Designing a minibinder against a bacterial DNA ligase

The target is the non-homologous end-joining DNA ligase from Bacteroidota.

Target sequence: MEIAGIKISHPDKIIFPDLGLTKGEMVEYYEKISEYMLPHLKNRPLTLLRFPDGIEAEGFHQKNVFDYFPDFISRVEVPTESGNKMQFYCDSLESLIYFANQGTVSFHTWLARQDRLNEPDKVVFDLDPPDNGDFEEVKESAQLIKKYLRKKGKKPQLMTTGKTGLHIWYPAQRVKTFDERRDVIKSMALELEEMYPELLTTEVRIENRENKIFLDYLRNAYGQTSVCPYSLRSNASAGVATPLEWSELSAIDSADHYTYQNIFRRLGQK

Starting binder: MKLKIEIFNASEDKGEDIAVKFFKDNLEEVKKLPPEEISFSPKYVENKAYVIIFGENAKKLGEILMKFLEKEKLKFELVE

This is the structural model for those sequences.
């Protein structure tokens, strides 16, 4: 089995046991989704979530370039408090297939691009419901946050996470650092909590959330990542992080409404 | 098959530097392995890094790693 000039190792290995989904089929998914996914990966430092023995075994994160990486993998030197680290990003089909062949299930990107690592071009809010939470309340929360952000002059965009929650994000000009944006983003989250105190919480510790939806603004920081649109998720249904038009929100019934099994049917319907 | 190796006195930054040097020093042996079996991503609990190695070649890669850790005078333990 060969895709984009990459020989696929162990293509019959099961990655998603409940679906019987093999590594070969997962790599074919990333080939097929690549025209929709690559624009979201472009020029963004990347963290891989790898499950070489499938999602029921232990997974691990990888963000550093190692000397065995092929020359076609794009590299970026990332300043950290402890020195410079060599990281990578995905800007080609060949790179995407290489990472999928490593057993990567989920792709997570910075909110900044490699040419301006400390100046994000998007701001993300994550709506994280409690266990056994009502997804209709997550959808209600998303609508309220949309209205709030529009009043602030933002252009909010919607994405299902493919697991349990929703992301609401908006584009930002690359003129402020992560730190310069931090207090404003936190202030917006606190204002939303104050406006809807029975629905939303900004409490980080689960035991303090009082069965409310966690409005998570914390990934808006240097070196933090967010799941890339069209990435698979490591849940049993093989959920897909799916960008939605706001008009689609009423028709979905869960954060994993779109999965490996149905995402191309949606994309074909337009 | 998998192996788990515990490296003592390793922070996240030190664990990343260890991984970078390991793959640099052992490049020719590592390149012979299937891509999904090339793994070294430490998880940090207190002052320790846990490395998990997957696949049919886990014993071989684990032996190479343990020899490297001995050469670097790093304290470690094979857990699985």
């Amino acid at each position: 089995m060969e895709i984009a000039g990459i020989k696929i190792s162990h293509p019959d290995k099961i990655i998603f046991p409940d679906l019987g989904l093999t590594k070969g089929e997962m790599v074919e998914y990333y080939e097929k989704i690549s025209e929709y996914m690559l624009p979201h990966l472009k020029n963004r430092p990347l963290t891989l979530l790898r499950f070489p023995d499938g999602i029921e075994a232990e997974g691990f994160h990888q963000k550093n370039v190692f000397d065995y990486f092929p020359d076609f993998i794009s590299r970026v030197e990332v300043p950290t408090e402890s020195g410079n680290k060599m990281q990578f990003y995905c800007d080609s089909l060949e790179s995407l297939i290489y990472f999928a062949n490593q057993g990567t299930v989920s792709f997570h990107t910075w909110l900044a691009r490699q040419d301006r690592l400390n100046e994000p071009d998007k701001v993300v809010f994550d709506l994280d419901p409690p266990d056994n939470g009502d997804f209709e309340e997550v959808k209600e929360s998303a609508q309220l946050i949309k209205k709030y952000l529009r009043k602030k002059g933002k252009k909010p965009q919607l994405m299902t996470t493919g697991k349990t929650g929703l992301h609401i994000w908006y584009p930002a000009q690359r003129v402020k650092t992560f730190d310069e944006r931090r207090d404003v983003i936190k202030s917006m989250a606190l204002e939303l909590e104050e406006m809807y105190p029975e629905l939303l919480t900004t409490e980080v510790r689960i035991e303090n959330r009082e069965n409310k939806i966690f409005l998570d603004y914390l990934r808006n920081a240097y070196g933090q990542t967010s799941v890339c649109p069209y990435s698979l998720r490591s849940n049993a249904s093989a959920g897909v992080a799916t960008p939605l038009e706001w008009s689609e929100l009423s028709a979905i019934d869960s954060a994993d409404h779109y999965t490996y099994q149905n995402i191309f049917r949606r994309l074909g319907q337009k | 098959m998998k192996l788990k190796i515990e490296i003592f006195n390793a922070s996240e930054d030190k664990g990343e530097d260890i991984a970078v040097k390991f793959f640099k020093d052992n490049l020719e042996e590592v390149k012979k392995l299937p891509p999904e079996e090339i793994s070294f991503s430490p998880k940090y609990v207190e002052n320790k890094a846990y490395v998990i190695i997957f696949g049919e070649n886990a014993k071989k890669l684990g032996e190479i790693l343990m020899k490297f850790l001995e050469k670097e005078k790093l304290k470690f333990e094979l857990v699985e």

All structures here are computed rather than measured, and each change in binding reflects how a structure prediction model rates that mutant's interface.

Problem: What happens when the binder receives E16V in its first helix and F54R in its third strand?

Solution: The mutant scores far below the starting design, which remains the parent sequence. E16 only grazes the target, but F54 lies against target P52, D53, E58 and F60. Arginine may suit that patch poorly, though the mutant cannot be placed reliably enough to tell.

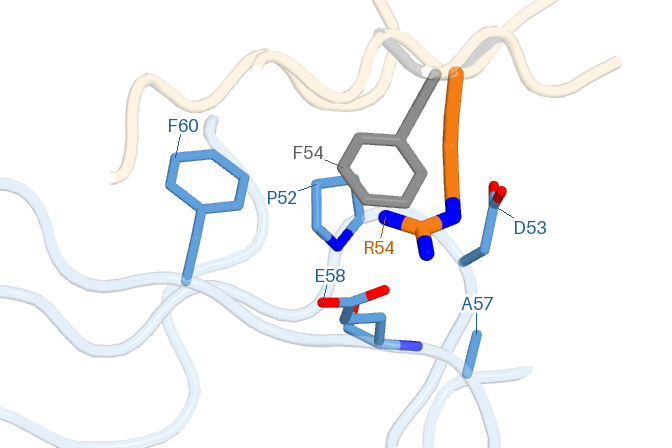
F54R near target P52, D53, E58 and F60, with the old side chain gray, the new one orange and target residues blue. Each close-up shows one of several predicted models, with close polar atoms joined by dashes; the text goes by what most predictions agree on, which may be fewer bonds.

Problem: How does the binder fare with the loop substitutions P34Y and E36S?

Solution: Computed binding drops sharply. E36 hydrogen-bonds to target S9 and H10 and pairs with target K23, while the short, neutral serine keeps none of this. Tyrosine gives up P34's contact with target H10 and merely brushes target Y68.

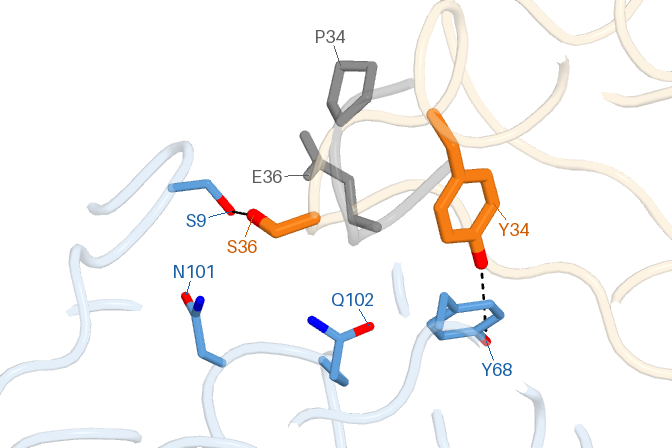
P34Y and E36S with target S9, Y68, N101 and Q102.

Problem: What about E36N in that loop, with I38T in the second strand?

Solution: This mutant scores below the parent sequence. Asparagine lacks the charge for a salt bridge to target K23. Threonine loses I38's nonpolar contact with target Y68 and its backbone hydrogen bond to target R50.

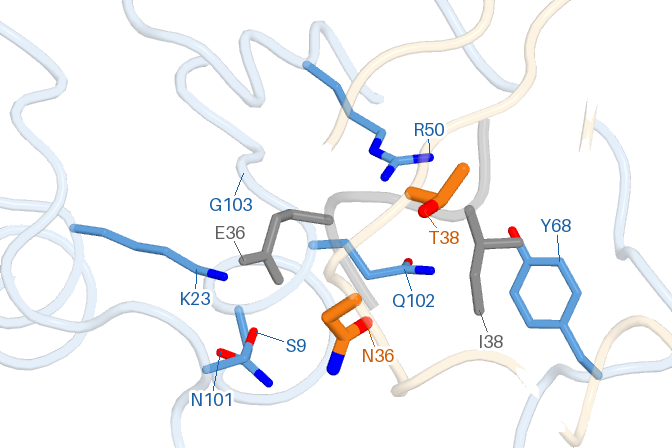
E36N and I38T with target S9, K23, R50 and Y68.

Problem: What follows from E37P and E56D, both in binder loops?

Solution: Computed binding goes up, and the mutant becomes the parent sequence. Both glutamates only skim target H10. Now P37 rests against target S9, N101 and Q102, D56 hydrogen-bonds to target H10, and binder S39 bonds to target R50. These gains appear to outweigh contacts lost at binder V30, P34 and P35.

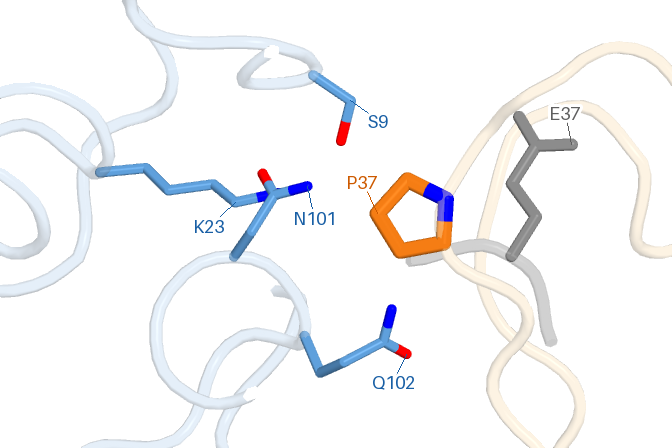
E37P with target S9, N101 and Q102.

Problem: Where do K4H in the first strand and L27N in the first helix leave the binder?

Solution: It scores below the parent sequence. Histidine, usually neutral, loses K4's salt bridge to target E58. Asparagine keeps L27's contact with target D67 but not with target Y68, whose ring probably prefers a nonpolar neighbor.

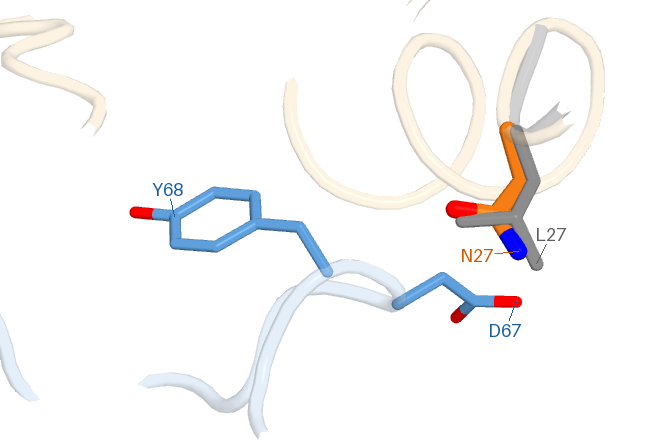
L27N beside target D67 and Y68.

Problem: Suppose the binder's second strand takes S41G and K43N. What changes?

Solution: The mutant scores above the parent sequence, and both substitutions are carried forward. Glycine touches target F60 less than serine does, and asparagine brushes target E58, G59 and F60 where lysine has no lasting contact. The benefit may be indirect: binder I38 gains a backbone hydrogen bond to target Q102, and binder P42 meets target F66.

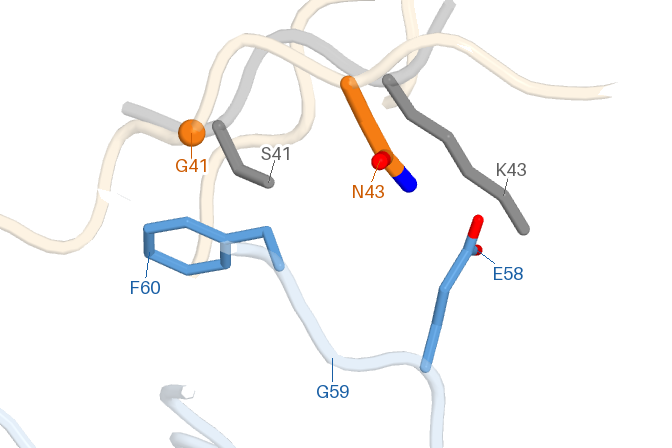
S41G and K43N with target E58, G59 and F60.

Problem: What is the effect of adding positive charge to the binder's strands through S39K and I52R?

Solution: Computed binding falls steeply. Both new side chains form salt bridges with target E58, which I52 already touches. However, S39's hydrogen bond to target R50 disappears, the binder shifts, and its K2 and K4 lose their own bridges to E58. The new charges seem to displace existing partners.

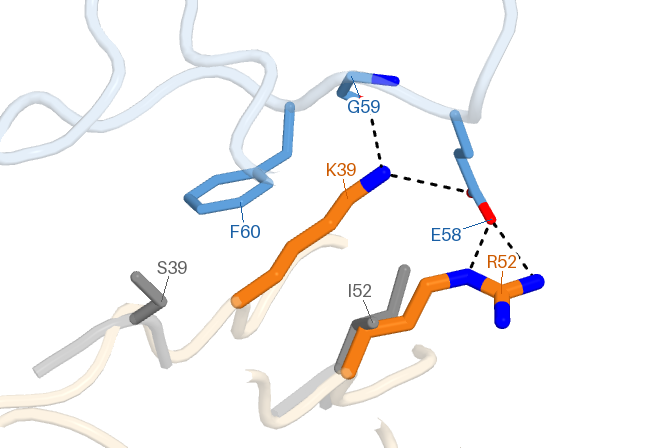
S39K and I52R with target E58, G59 and F60.

Problem: How do D13E in the first helix and F40W in the second strand affect the binder?

Solution: It scores far below the parent sequence. E13 keeps aspartate's hydrogen bond to target S82 but loses the salt bridge to target K85. Neither ring at position 40 makes much target contact, yet binder P42 leaves target F66, so the bulkier tryptophan may disturb the strand.

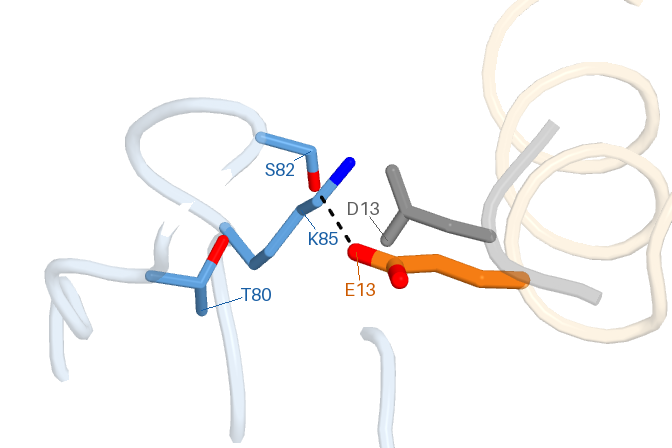
D13E with target T80, S82 and K85.

Problem: What if the binder's F23Y and I38W enlarge side chains in the first helix and second strand?

Solution: Computed binding goes far down, and no dependable arrangement emerges. In the parent sequence, F23 lies against target F66 and Y68, and I38 also meets Y68. This aromatic patch may lack room for an added hydroxyl or a large indole.

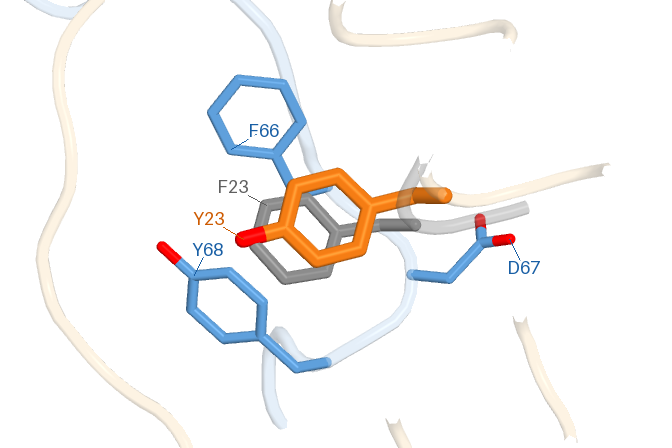
F23Y with target F66, D67 and Y68.

Problem: How does the binder respond when I38E accompanies F54R in its strands?

Solution: The mutant lands far below the parent sequence. E38 pairs with target K23 and R54 with target D53, but the binder shifts, and R54 sits near the like charge of target K13. The new salt bridges apparently cannot replace the nonpolar contacts these positions made with target Y68 and F60.

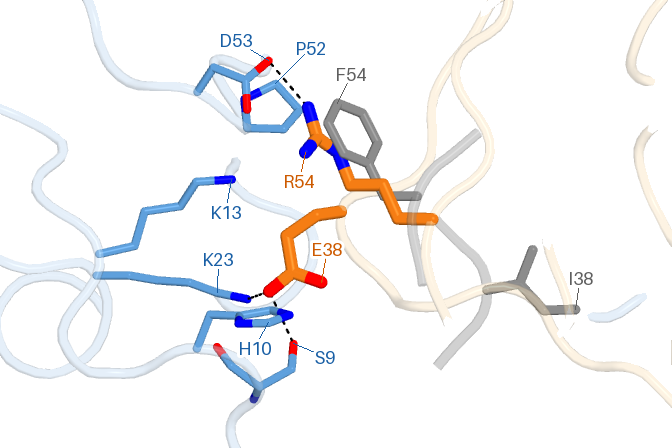
I38E and F54R with target K13, K23, P52 and D53.

Problem: What do V20I in the binder's first helix and F54I in its third strand do?

Solution: Computed binding is essentially unchanged, and the parent sequence stays. I20 keeps valine's contact with target F66 and adds target N64. I54 retains target P52 but loses target D53 and F60. Gains and losses may cancel.

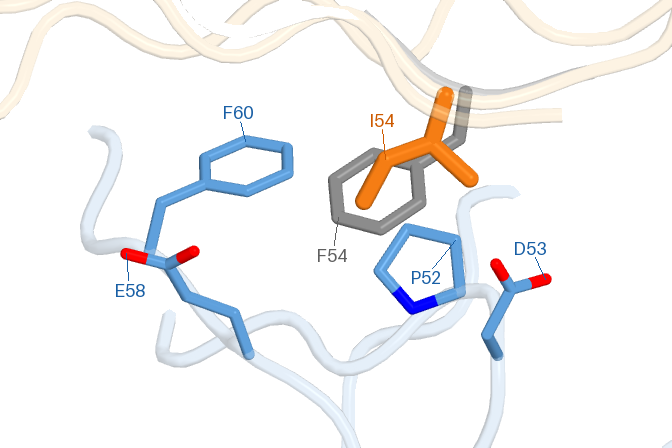
F54I with target P52, D53, E58 and F60.

Problem: What comes of S39H in the binder's second strand and L65F in its second helix?

Solution: Computed binding rises, making this mutant the parent sequence. Histidine preserves serine's contacts with target R50 and P52, and also reaches target Q102, hydrogen-bonding to its backbone. Binder D56's bond to target H10 reappears. Neither residue at position 65 holds a target contact, so histidine is the likelier contributor, though it is not tested alone.

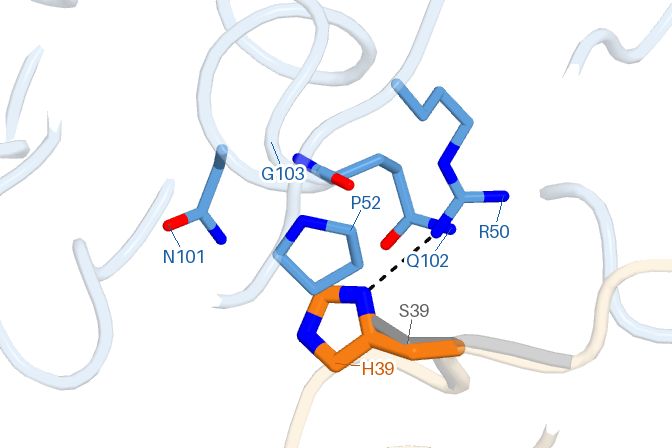
S39H with target R50, P52 and Q102.

Problem: What happens when F40I and F54L replace aromatic rings in the binder's strands?

Solution: The mutant scores far below the parent sequence. L54 keeps only target P52, but so does the tolerated I54, so that loss alone is a poor explanation. Position 40 remains marginal to the interface, yet binder P42 again leaves target F66, suggesting that F40 supports the strand.

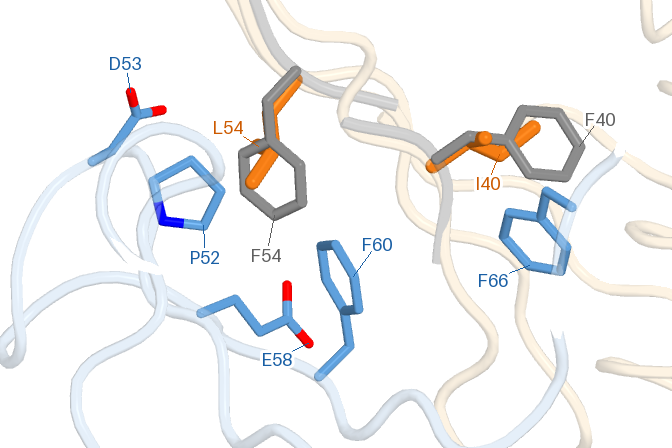
F40I and F54L with target P52, D53, F60 and F66.

Problem: How does a binder with D17E in the first helix and I52A in the third strand compare?

Solution: It scores about level with the parent sequence, which is retained. Glutamate preserves aspartate's salt bridge to target K85. Alanine largely gives up I52's contact with target E58, while binder K2 settles against that residue, perhaps compensating.

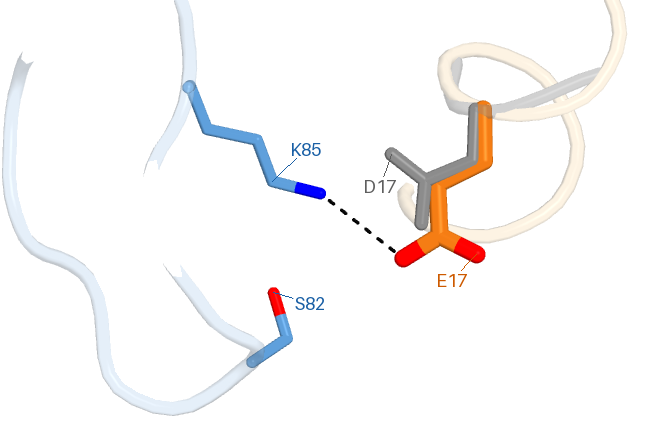
D17E with target S82 and K85.

Problem: What results from E16T and F23R, both in the binder's first helix?

Solution: Computed binding plunges, and the mutant's placement is uncertain. In the parent sequence, E16 hydrogen-bonds to target N64, and F23 sits against target F66 and Y68. Burying arginine's charge there is plausibly costly.

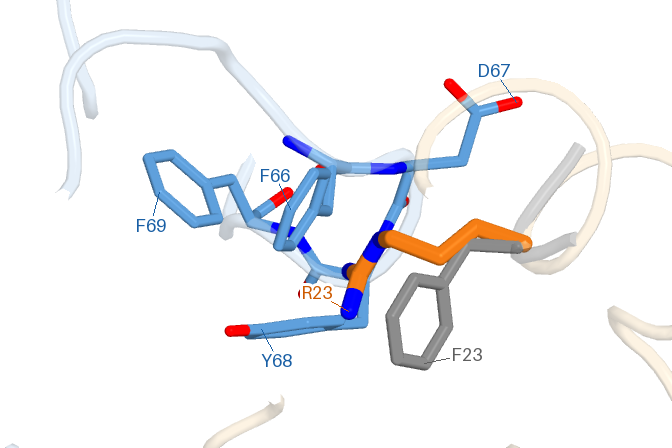
F23R with target F66, D67 and Y68.

Problem: Where does the binder stand with D13Q in the first helix and I38F in the second strand?

Solution: It scores far below the parent sequence. Neutral glutamine loses D13's bonds to target S82 and K85. Phenylalanine still meets target Y68, but I38's backbone hydrogen bonds to target R50 and Q102 vanish, possibly because the ring displaces the strand.

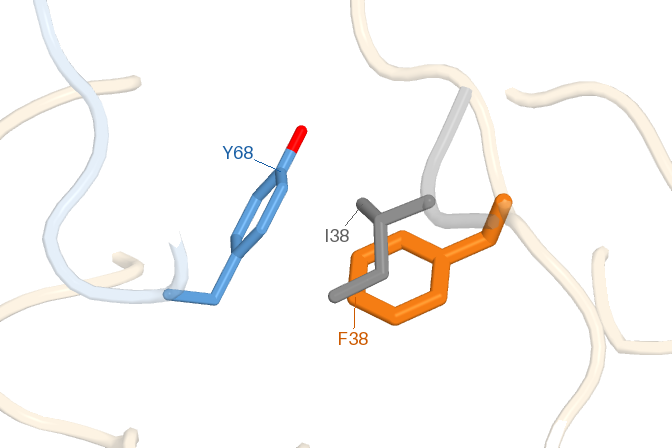
I38F beside target Y68.

Problem: What do E16Q in the binder's first helix and G41E in its second strand bring?

Solution: Computed binding goes down sharply. Glutamine maintains E16's hydrogen bond to target N64, which casts suspicion on position 41. Where glycine only skims target F60, glutamate presses against it and brings negative charge near target E58. Binder K4 loses its bridge to E58, and binder H39 loses target Q102.

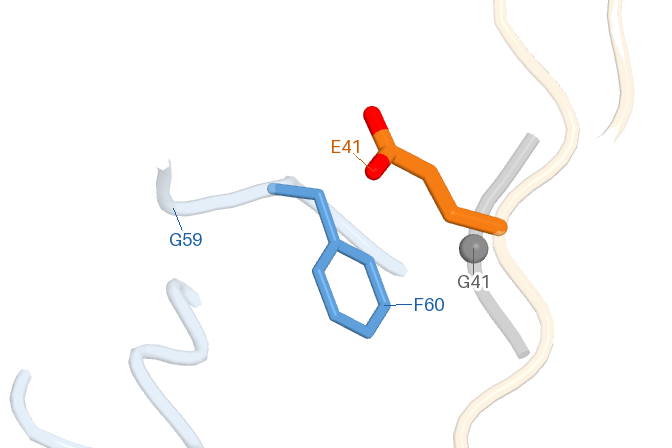
G41E with target G59 and F60.

The best design carries E37P, S39H, S41G, K43N, E56D and L65F. It scores far above the starting binder, with a confidently predicted interface.

Final binder: MKLKIEIFNASEDKGEDIAVKFFKDNLEEVKKLPPEPIHFGPNYVENKAYVIIFGDNAKKLGEIFMKFLEKEKLKFELVE

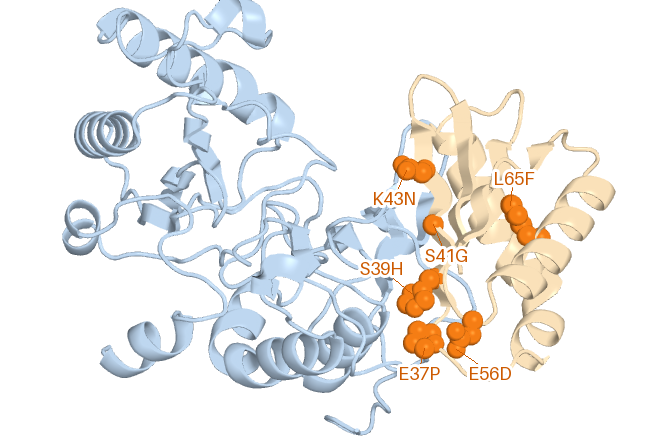
The final complex, with the target pale blue, the binder pale orange and side chains that differ from the start as orange spheres.

The predictions favor a binder that covers target F66 and Y68 with nonpolar side chains, supplied by A19, V20, F23, L27, I38 and P42. Binder position 54 suits phenylalanine against target P52 and F60, although isoleucine is tolerated alongside V20I. The binder's I38 backbone and H39 supply hydrogen bonds to target R50 and Q102, with P37 against target S9 and a small residue favored at position 41.

Around this center, the predictions favor lysines at binder positions 2 and 4 for target E58, and at 24 for target D67. They favor aspartate at 13 and either acid at 17 for target K85, plus hydrogen-bonding side chains at 16 and 56 for target N64 and H10.

They disfavor charge or extra bulk at binder positions 23 and 38, replacing F40, arginine at 54, glutamate at 41, and added positive charges competing for target E58. Because the substitutions come in pairs, each preference for a single position remains an inference.